Side-chain changes in a minibinder against elongation factor 1-beta

The target was elongation factor 1-beta from Methanothrix sp.

Target sequence: MPDAIDVKSRATFIPARPVASQDHEVKLMGDAAVRMRVMPESTDVDLEKLAEDIKKAVPSFARMHAIEQKPIAFGLKALIVVTIMDDKGGRSPDEIEEAVRNLPGVESVEVEEVGLI

Starting binder: SGKYAEYVEEMKKVIKDPELKEQLDEVERLLKEGNDEAARRAFFKVGWKVIRKLEKEAKKKKEKNN

Predicted complex (target, then binder):
């Protein structure tokens, strides 16, 4: 049932006569996905609660896209967090990383990838 | 409790860094003392360091081959 309706609607909207003021339709002017790995400080950290705290801590210039618990190694699990931000808004993925790093129960945060979408 | 001791032993087999090995020894000491909360915190702190170290070494090896 789920489909790529977002991709279709953006891909199929091409005006017959383009004008200079349609920058909002250029995909490179759109959003960036920031994927972070959030490393908890102990097994005592409730990963579901931490996920909720992360959602609340994401700065207003970005929005939550996805959070997933992922086993890494040696019995350690992390949260993989993807947020979306305006690529041209003058803000940095570092600000998102810092907000999450300052939460209780977080040992460290690492940005794994920043990708244009 | 024995689970963390096994993980520490696994980490010691794959890590060469003497500072990380010393931190792993500290985790073992805390486990022996029964200080479970301190042991778990120390385990996670050193564990993420070991993981990042191994990932960095694997990435450097991959870049060298390119």
């Amino acid at each position: 049932m789920p489909d790529a309706i977002d991709v279709k609607s953006r891909a199929t909207f091409i005006p017959a006569r383009p004008v200079a003021s349609q920058d909002h339709e250029v995909k490179l002017m759109g959003d960036a996905a920031v994927r972070m790995r959030v490393m908890p400080e102990s097994t005592d950290v409730d990963l579901e609660k931490l996920a909720e705290d992360i959602k609340k801590a994401v700065p207003s210039f970005a929005r939550m896209h996805a959070i997933e618990q992922k086993p890494i190694a040696f019995g350690l699990k992390a949260l993989i967090v993807v947020t979306i931000m305006d690529d041209k808004g003058g803000r940095s993925p570092d600000e998102i990383e810092e907000a999450v790093r300052n939460l209780p129960g977080v040992e460290s945060v690492e940005v794994e990838e920043v990708g244009l979408i | 409790s024995g689970k963390y001791a096994e993980y520490v032993e696994e980490m010691k087999k794959v890590i060469k860094d003497p500072e990380l090995k010393e931190q792993l020894d500290e985790v073992e000491r805390l486990l022996k003392e029964g200080n479970d909360e301190a042991a778990r915190r120390a385990f996670f702190k050193v564990g993420w360091k070991v993981i990042r170290k191994l990932e960095k070494e694997a990435k450097k090896k991959k870049e060298k081959n390119n």

All structures and outcomes below were predicted by computation, and none was measured in an experiment.

1. W48N replaced binder Trp48 in helix 3, which lay against target Met39, Pro40, Ile72, Leu76, Lys77, Ala78 and Glu107 and hydrogen-bonded to the Pro40 backbone. The change seemed to hurt predicted binding severely. The binder could no longer be placed reliably, probably because a small, polar asparagine could not cover this largely hydrophobic patch.

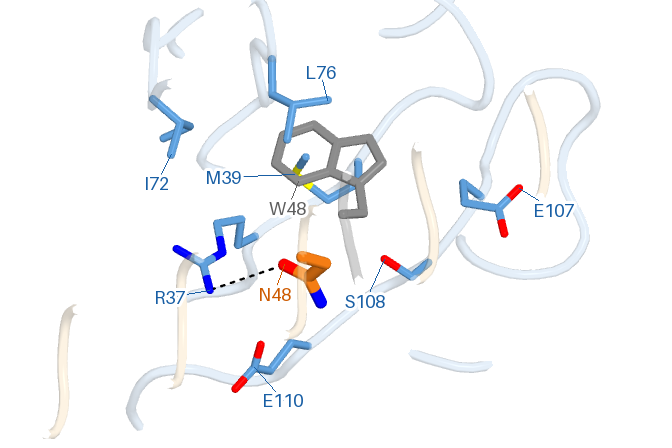
W48N, with the old side chain in gray, the new one in orange and target residues, including Met39, Ile72 and Leu76, in blue. The close-ups each come from a single predicted structure, whose polar contacts are dashed; a bond that most other predictions lack is treated as absent in the text.

2. M11F changed binder Met11 in helix 1, which touched target Phe74. The variant gave a large loss in predicted affinity. Phe11 still met Phe74, but binder Ile51 lost target Ala73 and Phe74, and binder Tyr4 stopped packing against target Thr43. The rigid ring may have disturbed a fit that flexible methionine allowed.

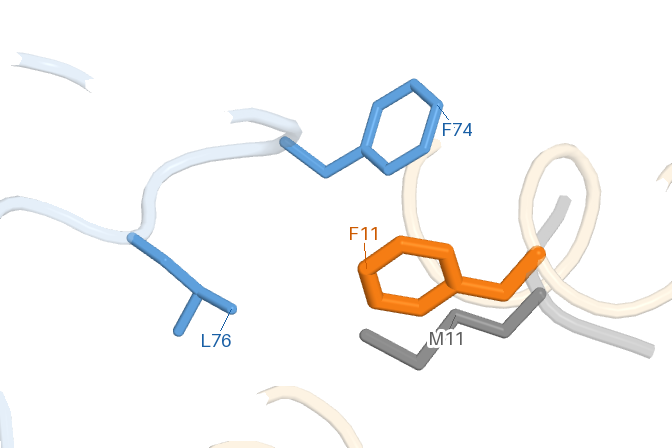
M11F beside target Phe74 and Leu76.

3. K45R/W48I/E55Q changed binder Lys45, which rested against target Glu107, Trp48 on the hydrophobic patch, and Glu55, which formed a salt bridge with target Arg37. The variant showed greatly reduced binding in the prediction. No dependable complex emerged. Losing the tryptophan was a plausible cause, though the changes were not separated.

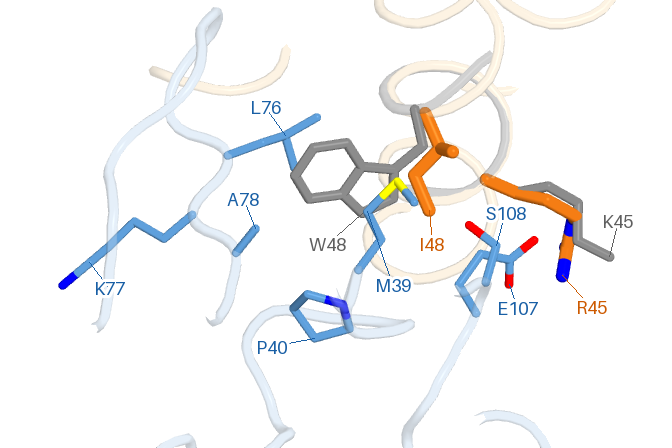
W48I and K45R near target Met39, Pro40, Leu76 and Glu107.

4. Y7M/W48M/E55W replaced binder Tyr7, which touched target Phe74 and Gly75, along with Trp48 and the salt-bridging Glu55. Predicted affinity came out far behind the best design so far. The binding geometry was uncertain, suggesting that a tryptophan at position 55 could not make up for the rings and charge removed.

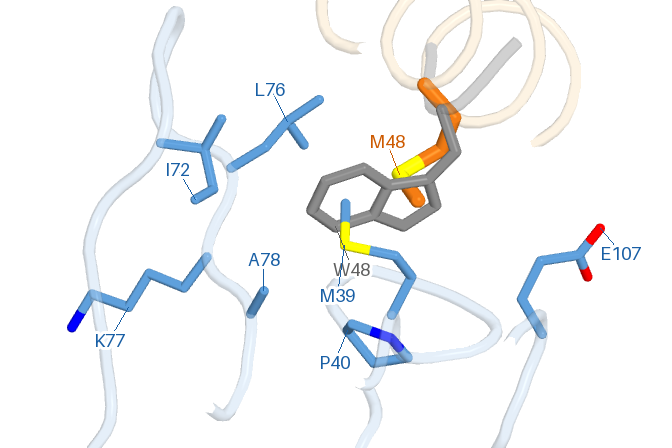
W48M among target Met39, Pro40, Ile72 and Leu76.

5. R52I changed binder Arg52 in helix 3, which hydrogen-bonded to target Ser108. The change seemed to help predicted binding and was carried forward. Ile52 lay against target Met39, while binder Tyr4 lost its contacts with target Thr43. Removing a long, charged side chain from the edge of the hydrophobic patch may have mattered more than the new contact.

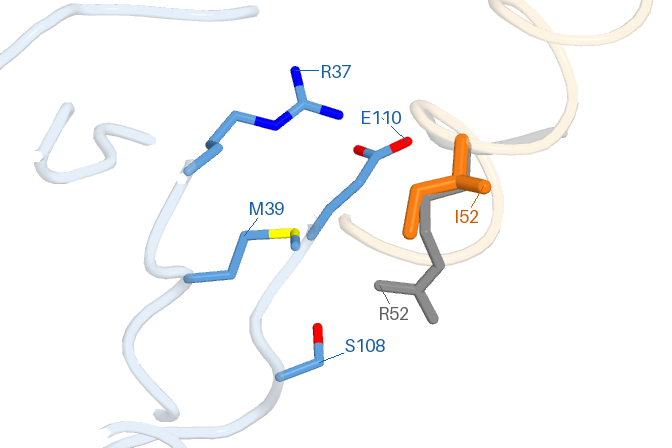
R52I with target Arg37, Met39, Ser108 and Glu110.

6. E9L changed binder Glu9, a helix 1 residue without lasting target contact. Predicted affinity was roughly at parity with the best design so far, and the change was not kept. Leu9 also stayed clear of the target, which probably explained the tolerance.

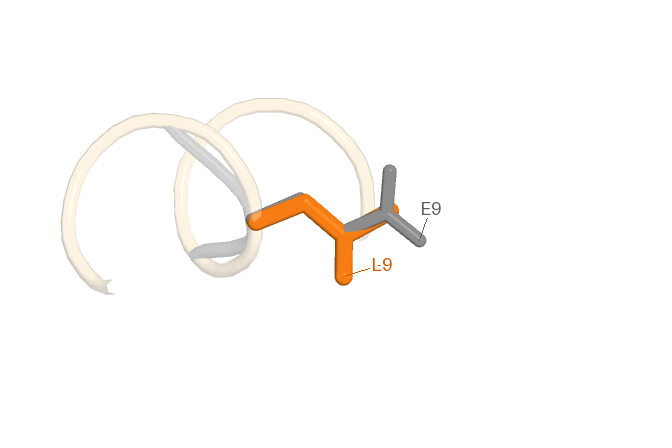
E9L, with no target residue near enough to draw.

7. W48Y put a different aromatic ring where binder Trp48 spanned the patch around target Met39 and Leu76. The variant showed sharply reduced predicted binding. No convincing bound arrangement was found. Aromatic character alone was apparently insufficient, and the site may need both the indole's shape and its hydrogen bond to the target Pro40 backbone.

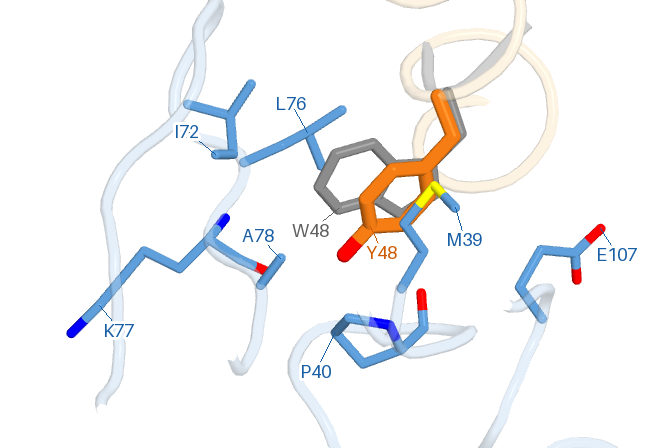
W48Y among target Met39, Pro40, Ile72 and Leu76.

8. V46T changed binder Val46, which sat in helix 3 without consistently touching the target. Modelled affinity came out ahead of the best design so far, and V46T was kept alongside R52I. Thr46 made no regular contact either, so the contacts did not explain the gain.

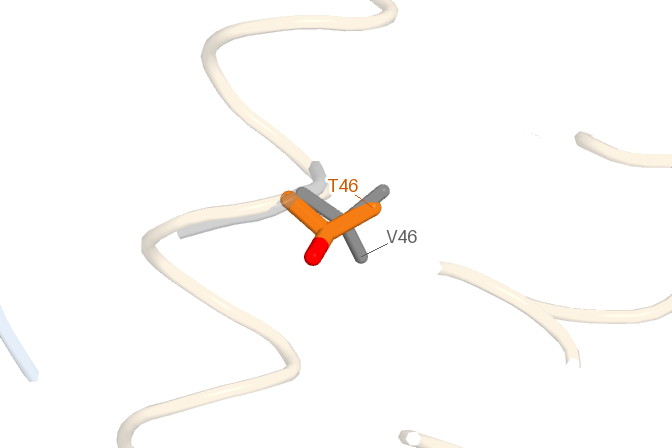
V46T, with no target residue within drawing range.

9. E9L/E19D/R40I changed binder Glu9 and Glu19, off the interface in helices 1 and 2, and Arg40 in helix 3, which packed against and hydrogen-bonded to target Thr43 and formed a salt bridge with target Asp44. Together the changes seemed to help predicted binding, and all were carried forward. Ile40 retained only the Thr43 packing, binder Arg41 gained contact with target Ser42, and Leu9 and Asp19 stayed off the target. A compact nonpolar residue may have suited this target loop. E9L alone had been neutral, but R40I and E19D were never isolated, so the credit belonged to the set.

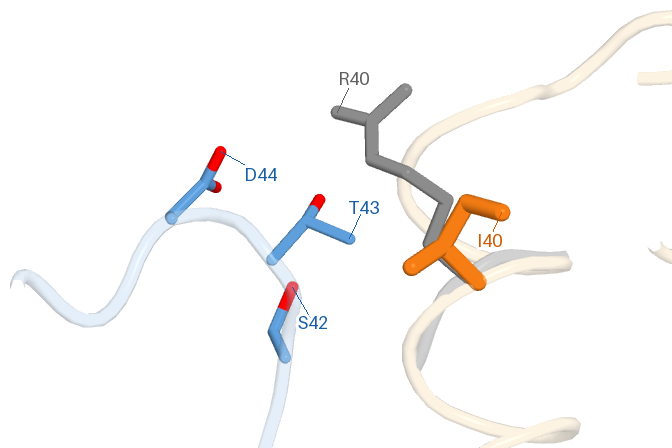
R40I beside target Ser42, Thr43 and Asp44.

10. F44I replaced binder Phe44 in helix 3, whose ring touched target Pro40, Glu41, Ser42, Thr43 and Leu76. The result was a large predicted loss of affinity. Ile44 reached only Glu41 and Ser42. Binder Ile40 lost target Thr43 and binder Arg41 lost its salt bridge to target Glu41, although binder Tyr4 regained its hydrogen bond to Thr43. Isoleucine was probably too short to bridge the loop and Leu76.

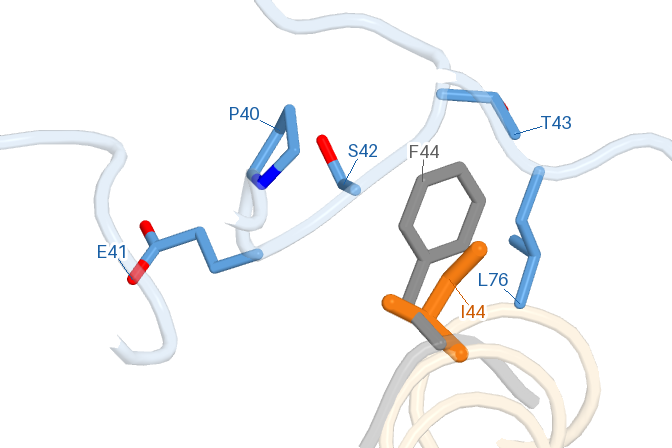
F44I with target Pro40, Glu41, Ser42, Thr43 and Leu76.

11. I52A shortened binder Ile52, which lay against target Met39. The variant showed essentially unchanged predicted binding, and Ile52 stayed. Ala52 had no persistent target contact, suggesting that the Met39 packing was dispensable and that the earlier gain came mainly from removing arginine.

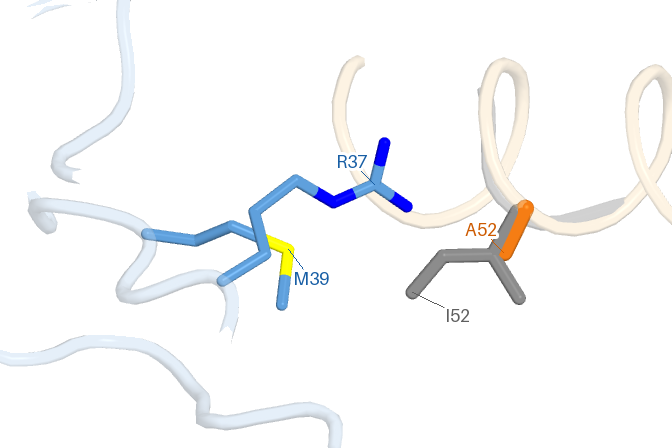
I52A near target Arg37 and Met39.

12. F44W/G47D/K62Q changed binder Phe44, which covered target Pro40 to Thr43 and Leu76, Gly47, which grazed Leu76, and Lys62, which was off the interface. Computed affinity fell far behind the best design so far. The model gave no trustworthy placement. A larger ring at 44 or a carboxylate beside Leu76 could each have spoiled the fit.

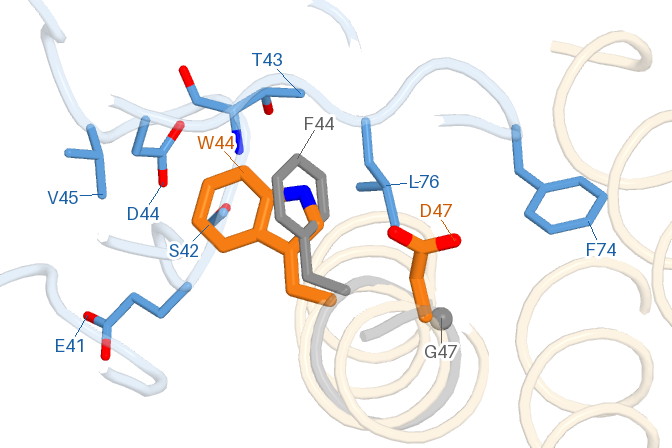
F44W and G47D near target Ser42, Thr43, Phe74 and Leu76.

13. K45E reversed the charge of binder Lys45, which rested against target Glu107. The change seemed to hurt predicted binding. Glu45 still touched Glu107, bringing negative charges together, and binder Arg41 lost its contact with target Ser42. Repulsion was the likely cause.

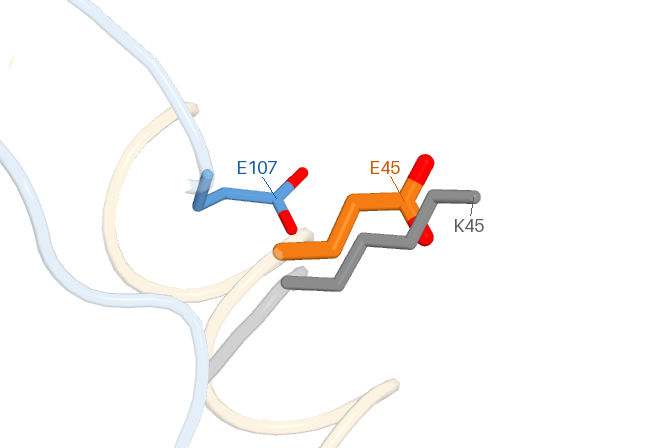
K45E beside target Glu107.

14. V8T/N35K/K60E changed binder Val8 in helix 1, Asn35 in a loop and Lys60 in helix 3, none in sustained contact with the target. Predicted affinity stayed near parity, and the changes were not kept. The new residues also lay outside the interface, which probably limited their influence.

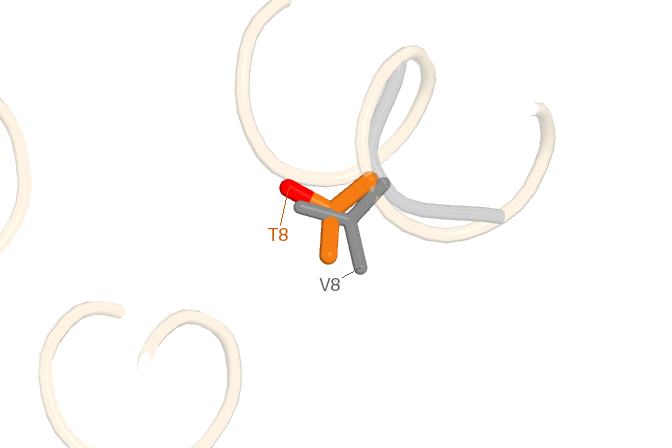
V8T, with no target residue close enough to show.

15. F44N/W48Y/I52R replaced binder Phe44 and Trp48, which both touched target Pro40 and Leu76, and returned Ile52, on target Met39, to arginine. The variant showed much weaker predicted binding. Its position on the target was unresolved. W48Y alone had been similarly damaging, and the other changes may have added to the harm.

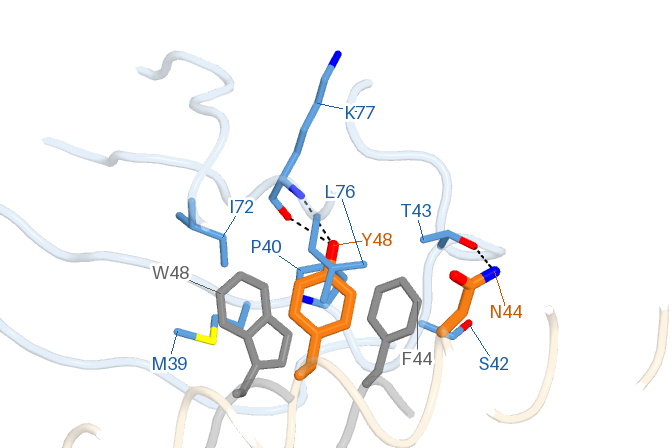
W48Y and F44N with target Met39, Pro40, Thr43 and Leu76.

16. E10P changed binder Glu10 in helix 1, which leaned on target Phe74. Predicted affinity came out behind the best design so far. Pro10 kept that contact, while binder Tyr4 and Arg41 gained packing against target Thr43 and Glu41, respectively. These contacts did not explain the loss, but proline lacks a backbone NH and may have destabilized the helix.

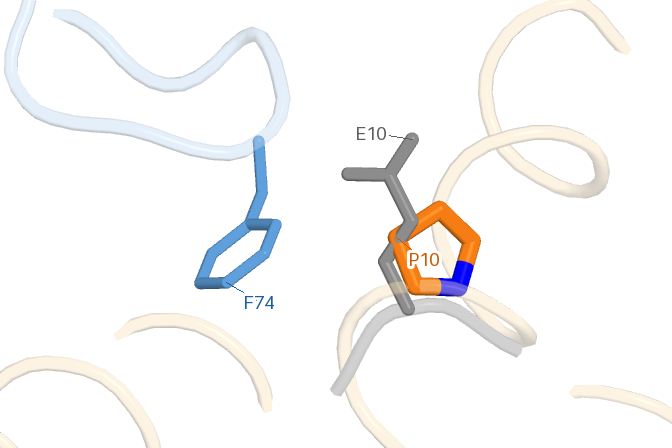
E10P beside target Phe74.

17. G47R added a side chain at binder Gly47 in helix 3, which only brushed target Leu76. The change seemed to hurt modelled binding badly. No well-defined complex was obtained. As with the variant carrying Asp47, there was probably little room for a charged side chain so near target Phe74 and Leu76.

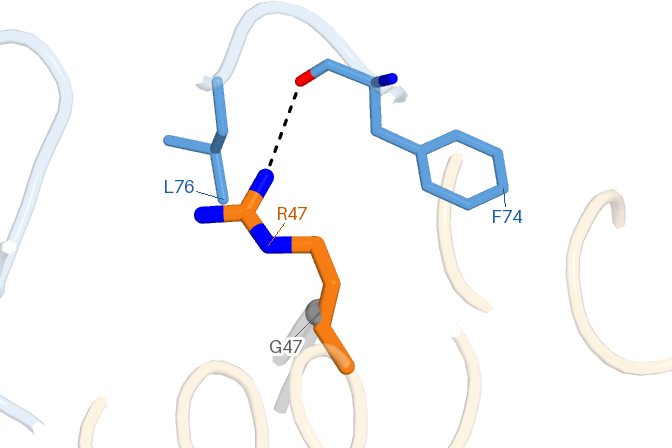
G47R near target Phe74 and Leu76.

18. V50H changed binder Val50 in helix 3, which made glancing contact with target Phe74. The variant gave a steep drop in predicted affinity. The binder's placement became uncertain, perhaps because the larger, more polar histidine crowded Phe74.

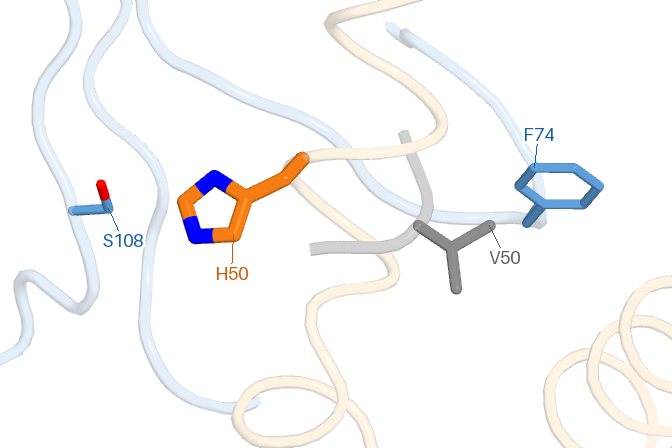
V50H with target Phe74 and Ser108.

The best design overall was variant 9, which carried E9L/E19D/R40I/V46T/R52I and was predicted to bind far better than the starting binder.

Final binder: SGKYAEYVLEMKKVIKDPDLKEQLDEVERLLKEGNDEAAIRAFFKTGWKVIIKLEKEAKKKKEKNN

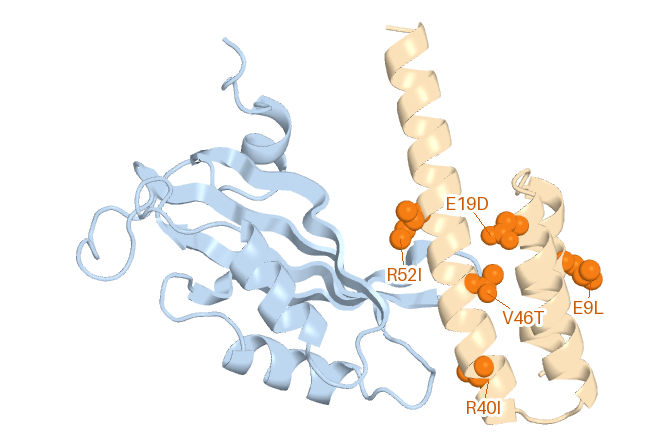
The final complex, with the target in pale blue, the binder in pale orange and the side chains that differ from the start as orange spheres.

The predictions favored an interface built on binder Trp48 and Phe44. Tryptophan covered the target strands around Met39, Ile72 and Leu76 and hydrogen-bonded to the Pro40 backbone, while phenylalanine linked target Pro40 and Leu76 to the loop from Glu41 to Thr43. Every variant that replaced either fared far worse. Binder Tyr7, Glu10, Met11, Ile51 and Leu54 surrounded target Phe74, and binder Phe43 met target Leu76. In this region the predictions preferred flexible methionine at 11, glycine at 47 and a small hydrophobic residue at 50.

At the rim, the favored binder kept Arg41, Lys45 and Glu55 opposite target Glu41, Glu107 and Arg37, though only Lys45 was probed alone. Position 52 did well with nonpolar isoleucine or alanine, and Ile40 and Thr46 were also favored, the former only as part of a set and the latter for no evident reason. The predictions argued against a negative charge facing target Glu107, proline at binder position 10, and added bulk at positions 11, 47 and 50, where even residues with little target contact appeared to have no room to grow.